A nanobody against a bacterial TfoX N-terminal domain-containing protein

The surface that the nanobody covered on this bacterial TfoX N-terminal domain-containing protein was built around a pair of strands joined by a glycine-rich turn. The end of a helix and several loops bordered them, placing polar groups around a partly hydrophobic patch. All structures and binding effects described here were computed, and none was measured.

Target sequence: MPNIEAVWARIQEHESEEFHQIRGKAFHYGMFGGSIALSTTNQQIAKSDFEKALERVPLRNTVPVQDLRGPSYIYAILMDKRIRQNDW

Starting nanobody sequence: QVQLVESGGGSVQAGGSLRLSCAASGQTLFNYSIGWFRQAPGKEREGVAALITFLGRAYYADSVKGRFTVSLDNAKNTVYLQMNSLKPEDTALYYCAAVRRGRETSLSESDYAYWGQGTQVTVSA

Modelled complex:
């Protein structure tokens, strides 16, 4: 299981690429201030939120991360094959 | 390698406006995030504004929110910093800086790899 630093590097590498929420809505993200900025909202999601979510992978849906900021985006990013890379 | 050249600095009275330019060559700024920084005499260099170019998303230091606006002109490969309602405390050497897409970006100078030489802004009371 890769640590948050390794996973964050994967998230950085795929900045600006298209991702999809569980219901299919497309979005992009950019890296800013130890967080991601999102194309669809002014909300930012911190690296620490991803670290907490990483303890809960694999995610069947967004429910296991509903206590975190941006659960639909966390799900979409962590469960994308470019990010999970078969590690969870 | 991207090369950055700032221009548009000068002297202005308090309440006035200036527009700074950061012209890039060698690479398109769409592949970079851009920051504006300033250093007043005797102070550390501080972040003023940042732009995530591909999102069109801008961020500002609290001291300049509502007065400064950052923008990109893709055709001219140039980022602008529009500075309105200038105050004497805005007096500083202003720098633009860039970092490749896929890296951390913030208002922290340590995140930026490419720097211009700066343009002086002087605001008199």
């Amino acid at each position: 299981m890769p640590n948050i630093e390794a996973v964050w590097a994967r998230i950085q590498e795929h900045e600006s690429e298209e991702f999809h929420q569980i219901r299919g809505k497309a979005f992009h993200y950019g890296m800013f201030g130890g967080s991601i900025a999102l194309s669809t909202t002014n909300q930012q999601i911190a690296k620490s939120d991803f670290e907490k979510a990483l303890e809960r992978v694999p995610l069947r849906n967004t429910v296991p991360v509903q206590d975190l900021r941006g659960p639909s985006y966390i799900y979409a990013i962590l469960m994308d094959k470019r990010i999970r890379q078969n590690d969870w | 390698q991207v090369q950055l050249v700032e221009s548009g600095g000068g002297s202005v009275q308090a309440g006035g406006s200036l527009r700074l330019s950061c012209a890039a060559s060698g690479q398109t700024l769409f592949n970079y995030s851009i920051g504006w920084f300033r250093q007043a005499p005797g102070k550390e260099r501080e972040g003023v504004a940042a732009l995530i170019t591909f999102l069109g998303r801008a961020y500002y230091a609290d001291s300049v929110k509502g007065r400064f606006t950052v923008s990109l002109d893709n055709a001219k490969n140039t980022v602008y910093l529009q500075m309105n309602s200038l105050k004497p405390e805005d007096t500083a050497l202003y720098y633009c800086a860039a970092v490749r897409r896929g890296r951390e970006t913030s208002l922290s100078e340590s995140d930026y790899a490419y720097w211009g030489q700066g343009t002086q802004v002087t605001v008199s009371a």

Residues are numbered sequentially along each chain, not by an antibody scheme. The starting design met the target with two loops. CDR2 lay across the strands, from the target's G30 and F32 to A37, and reached the neighbouring loops. CDR3 touched the target's F32, the turn at G33 and G34, the helix residues W8 and Q12, and E15 just beyond them. Each round made one swap in the nanobody and compared the variant with the reference, the best design up to that point.

Round 1. Y59H, in CDR2, ranked far worse than the starting design. The tyrosine had rested against the target's F32 and hydrogen-bonded to Q44. Histidine is also aromatic, but it is shorter and more polar, and may have served neither role well. The variant had no reliable binding pose, so its own contacts were unknown.

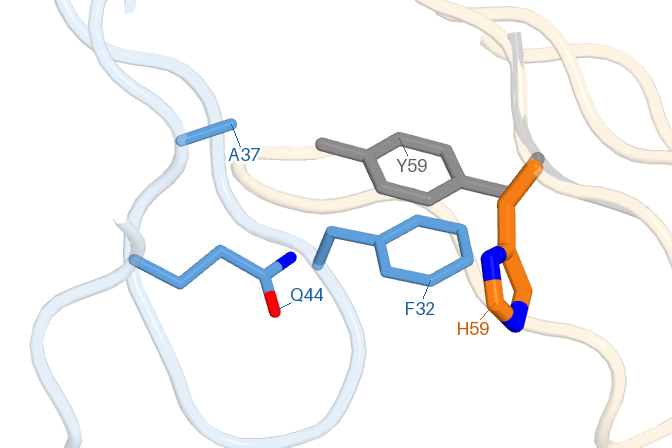
Y59H overlaid on the earlier pose near target F32, A37 and Q44, with the old side chain gray, the new one orange and target residues blue, as in all close-ups. In every panel, a dashed line is a polar contact in that particular model; some don't hold up in repeat predictions, and the text doesn't count them.

Round 2. S106F, in CDR3, was predicted to destabilize the complex severely. The serine had only grazed the target's F32 and G33. A new ring near F32 could in principle add hydrophobic contact, but no dependable pose emerged, which suggested that there was too little room for one.

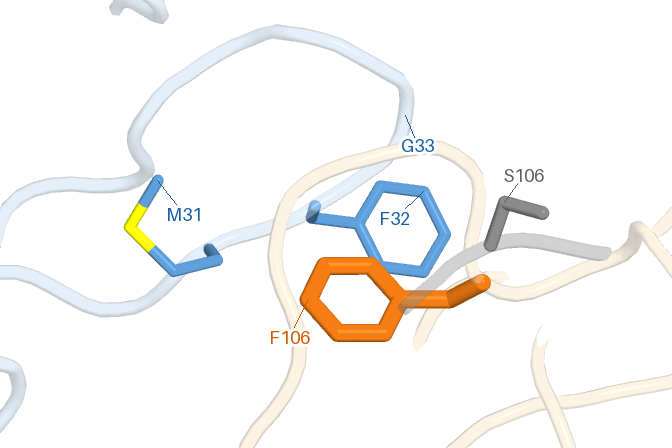
S106F overlaid on the earlier pose, with target M31, F32 and G33.

Round 3. With F54I in CDR2, predicted affinity fell steeply. The phenylalanine had lain against the target's E15, S16, Y29 and G30, spanning a loop and a strand. Glycine has no side chain and can let a flat ring approach the backbone closely. Branched isoleucine probably could not cover that surface, and the variant could not be placed with confidence.

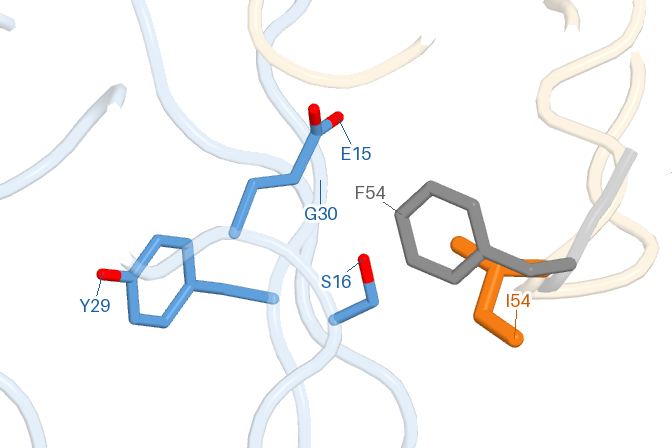
F54I beside target E15, S16, Y29 and G30.

Round 4. I52F, also in CDR2, underperformed badly in silico. The isoleucine had made a hydrophobic contact with the target's F32. Phenylalanine kept the nonpolar character, but its larger, rigid side chain may have crowded the strand. The binding pose became uncertain.

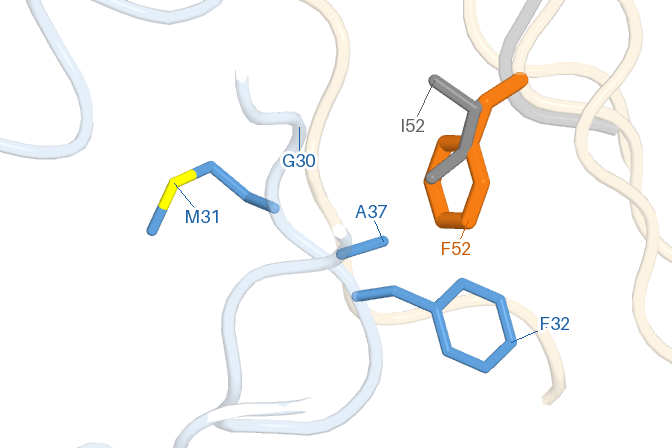
I52F overlaid on the earlier pose, with target G30, M31, F32 and A37.

Round 5. Predicted affinity was much lower with L55W. This CDR2 leucine had sat against the target's small A37 and S39, and the variant lacked a trustworthy pose. Small neighbours need not imply spare space, and the indole may have been too bulky to fit there.

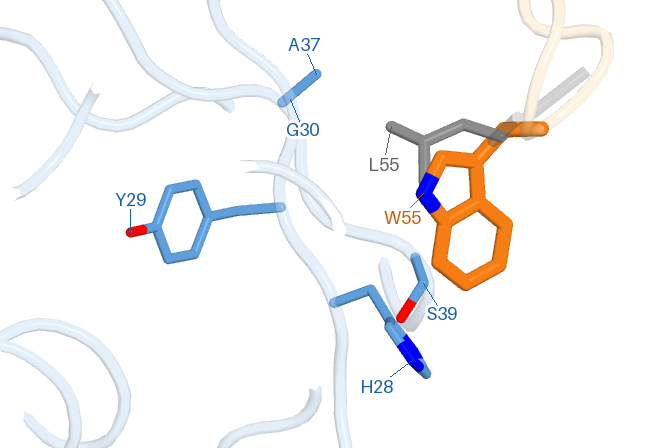
L55W overlaid on the earlier pose, with target H28, Y29, G30, A37 and S39.

Round 6. Y59V ranked far below the reference. Valine is hydrophobic, but it has no hydroxyl to offer the target's Q44 and was probably too short to meet F32 as tyrosine had. As with histidine, no convincing complex was modelled.

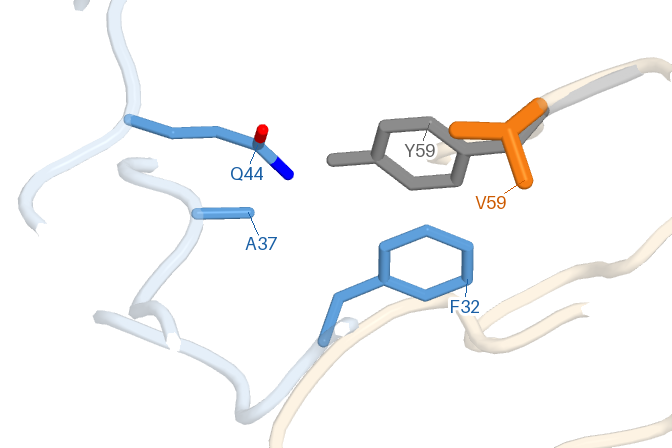
Y59V overlaid on the earlier pose, with target F32, A37 and Q44.

Round 7. F54M brought a large fall in predicted affinity and left the pose unresolved. Methionine is near phenylalanine in size and can adapt its shape, yet it did no better at holding the design in place than isoleucine. The surface from the target's E15 and S16 to Y29 and G30 seemed to favor a flat ring over hydrophobic bulk alone.

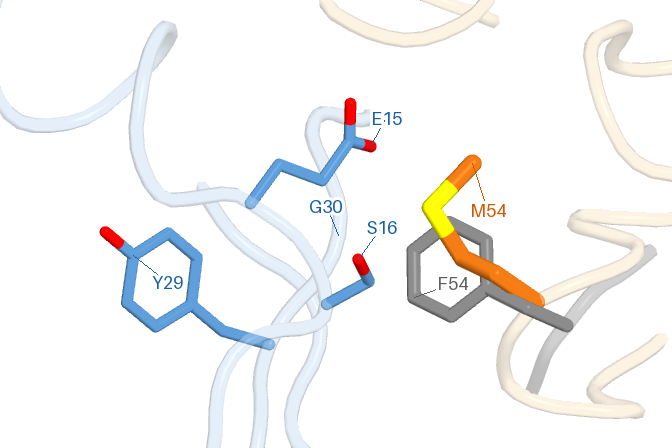
F54M beside target E15, S16, Y29 and G30.

Round 8. I52L outperformed the starting design in silico and became the reference. The leucine kept the contact with the target's F32 and also reached G30. Elsewhere, the nanobody's R57, E104 and L107 gained contacts with target A37, M31 and F32, respectively, while F54 lost Y29 and T105 lost F32. Leucine has the same volume as isoleucine but branches farther from the backbone. That shape may have let both loops settle better, without the extra bulk of phenylalanine.

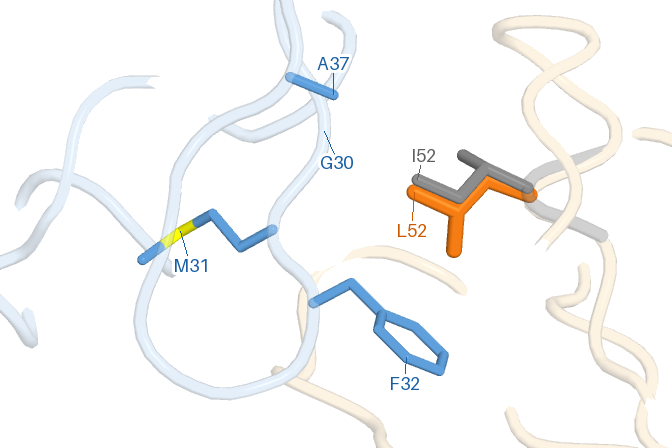
I52L beside target G30, M31, F32 and A37.

Round 9. Y59M ranked worse than the new reference. Tyrosine, by now without its bond to the target's Q44, had touched F32, and methionine did too. The nanobody's F54 regained Y29, R57 met F32, and T105 hydrogen-bonded to the M31 backbone, but A50 lost F32, L55 lost H28 and R57 lost A37. A long nonpolar chain thus seemed a partial substitute for the ring, although these exchanges did not single out a cause for the decline.

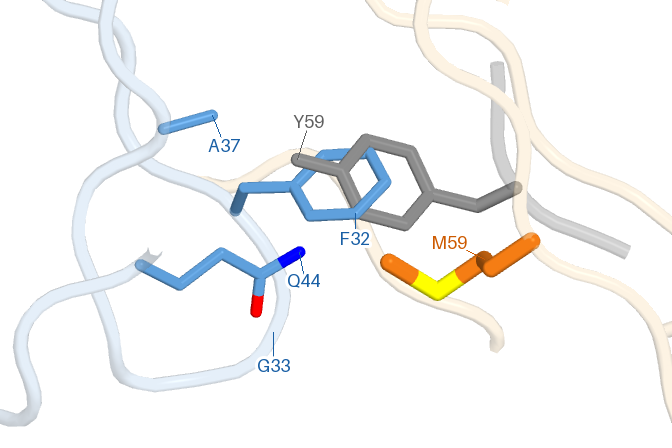
Y59M beside target F32, G33, A37 and Q44.

Round 10. R57W, in CDR2, was predicted to destabilize the complex greatly. The arginine had leaned on the target's A37 and hydrogen-bonded to the backbone of L38 and T41. Tryptophan lacks its flexible reach and has much less to donate to backbone carbonyls, which probably explained why no secure pose was found.

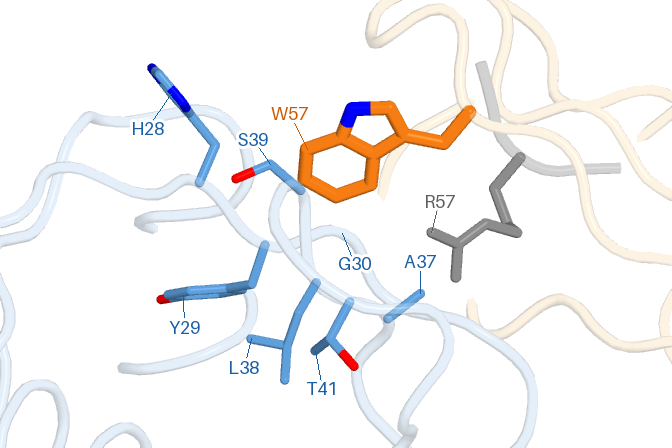
R57W beside target H28, Y29, G30, A37, L38, S39 and T41.

Round 11. F54I, repeated in the design carrying L52, again ranked far worse. Here the phenylalanine had contacted the target's E15, S16 and G30, while its backbone hydrogen-bonded to H28. Isoleucine could in principle keep a backbone bond, so the loss of a reliable pose pointed once more to the ring.

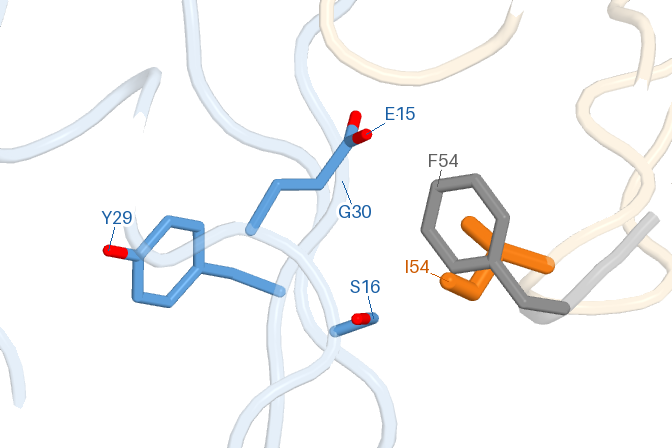
F54I beside target E15, S16, Y29 and G30.

Round 12. Y112H, in CDR3, gave a much lower predicted affinity and no well-defined pose. The tyrosine had only brushed the target's F32, too little to account for so large an effect. It may have helped support the fold of CDR3.

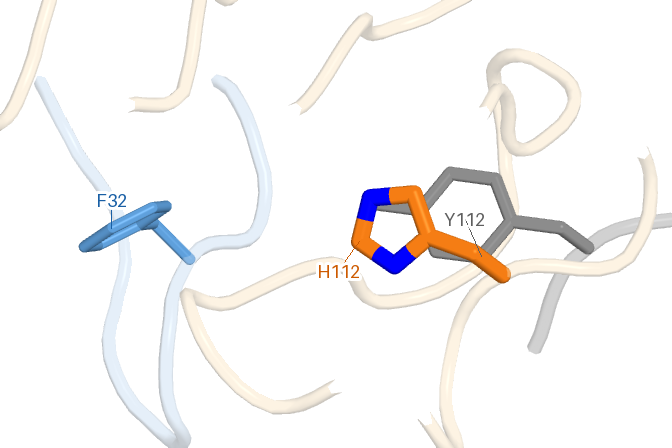
Y112H beside target F32.

Round 13. L55K underperformed the reference by a wide margin in silico. In the reference, the leucine had nestled among the target's H28, Y29, A37 and S39. Lysine would bring a charge to a site with no acidic partner among those residues, and its variant had no credible pose. Together with the tryptophan result, this suggested a preference for a medium-sized nonpolar side chain.

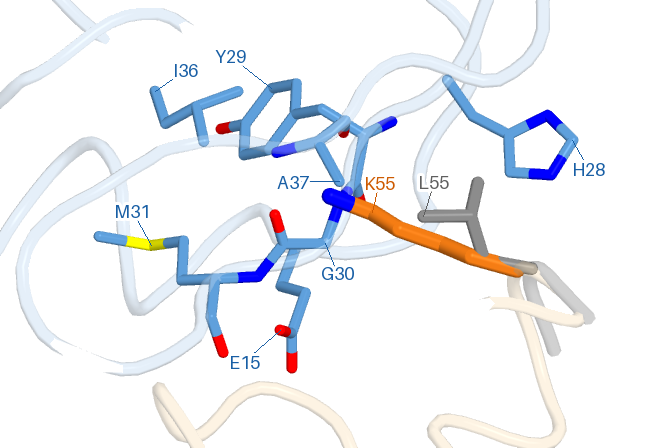
L55K overlaid on the earlier pose, with target E15, H28, Y29, G30, M31, I36 and A37.

Round 14. Predicted affinity dropped sharply with Y59Q, and the pose was uncertain. Glutamine resembles methionine in length, but would present a polar amide to the target's F32. Of the replacements for tyrosine, only methionine had kept a reliable pose, so this position appeared to need both reach and a nonpolar surface.

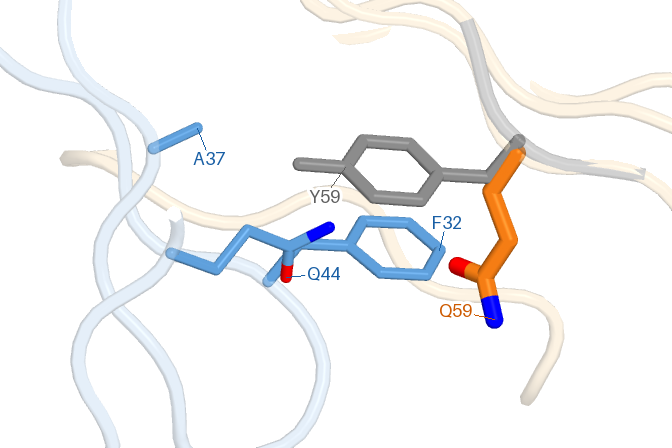
Y59Q overlaid on the earlier pose, with target F32, A37 and Q44.

Round 15. R101K, in CDR3, raised predicted affinity and joined L52 in the reference. Arginine had hydrogen-bonded to the target's S16, and lysine did the same while keeping the positive charge. The slimmer side chain may have fitted this loop more easily, but the unchanged contacts did not explain the gain.

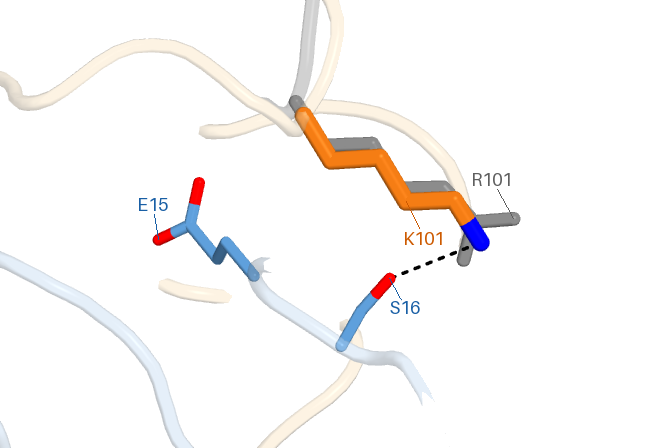
R101K beside target E15 and S16.

Round 16. G102K, at the next CDR3 position, ranked far worse. The glycine's backbone had hydrogen-bonded to the target's E15. Although lysine might have paired with that glutamate, the variant could not be positioned reliably. The backbone bond may have depended on the close approach or unusual conformation that glycine allows.

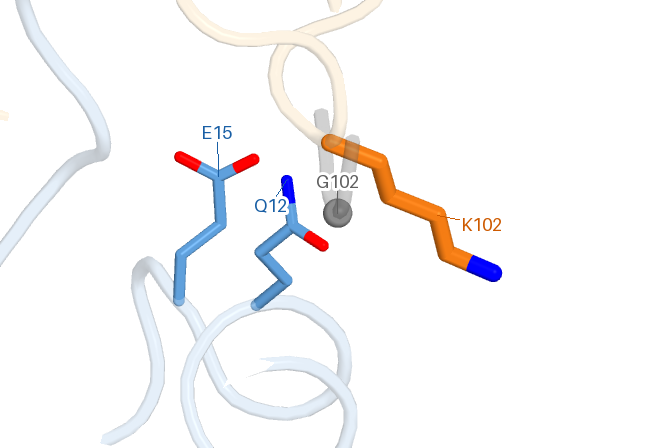
G102K beside target Q12 and E15.

Round 17. T105V, in CDR3, was predicted to stabilize the complex and was kept. Threonine had formed a main-chain hydrogen bond with the backbone of the target's G33. Valine preserved it and added contact with F32, while the nanobody's L52 lost its own contact with that ring. Exchanging a hydroxyl for a methyl changed the shape very little and probably gave F32 a more suitable nonpolar neighbour.

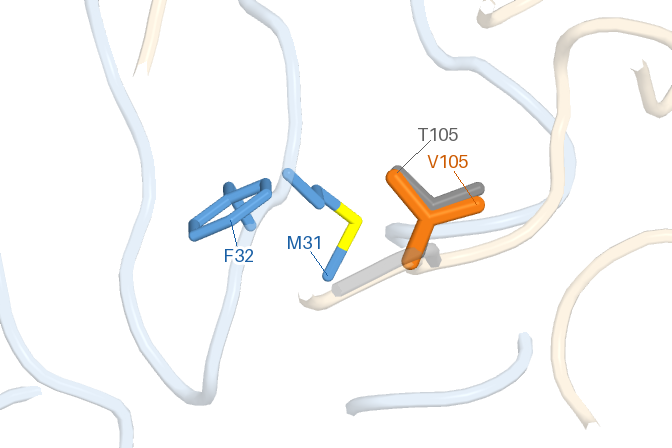
T105V beside target M31 and F32.

The best design overall carried I52L, R101K and T105V. It ranked far better than the starting nanobody, and its interface was predicted with confidence.

Final nanobody sequence: QVQLVESGGGSVQAGGSLRLSCAASGQTLFNYSIGWFRQAPGKEREGVAALLTFLGRAYYADSVKGRFTVSLDNAKNTVYLQMNSLKPEDTALYYCAAVRKGREVSLSESDYAYWGQGTQVTVSA

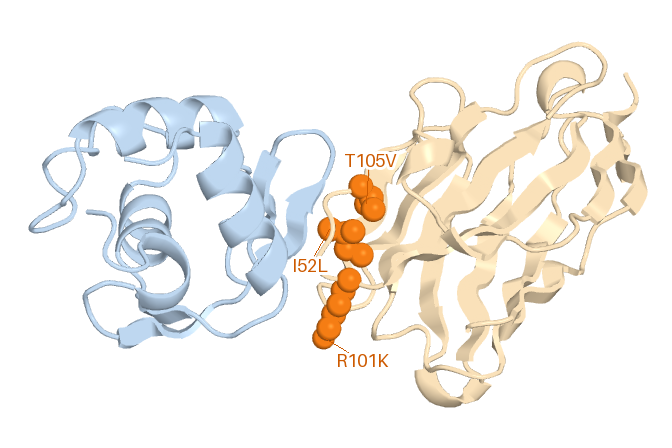
The whole final complex, with the target pale blue, the nanobody pale orange and the side chains that differ from the start as orange spheres.

The predictions favored a binder that surrounded the target's F32 with nonpolar surface. In the final model, the nanobody's A50, Y59, E104, V105 and L107 all touched it. Tyrosine outranked every alternative tried at 59, and valine was preferred to threonine at 105. Along the strands, the favored side chains were leucine at 52 against target G30, phenylalanine at 54 against E15, S16 and G30, and leucine at 55 among H28, Y29, A37 and S39.

Around this patch, the predictions favored hydrogen bonds: the nanobody's R57 to the target's L38 backbone, K101 to S16, and the backbones of G102 and V105 to E15 and G33. E104 also bonded to target W8, Q12 and G34, although it was never varied.

The changes to avoid were large rings at nanobody positions 52, 55, 57 and 106, aliphatic replacements at 54, shorter or more polar residues at 59, lysine at 55 or 102, and histidine at 112. Every predicted gain came from a conservative swap that refined shape or polarity without adding bulk.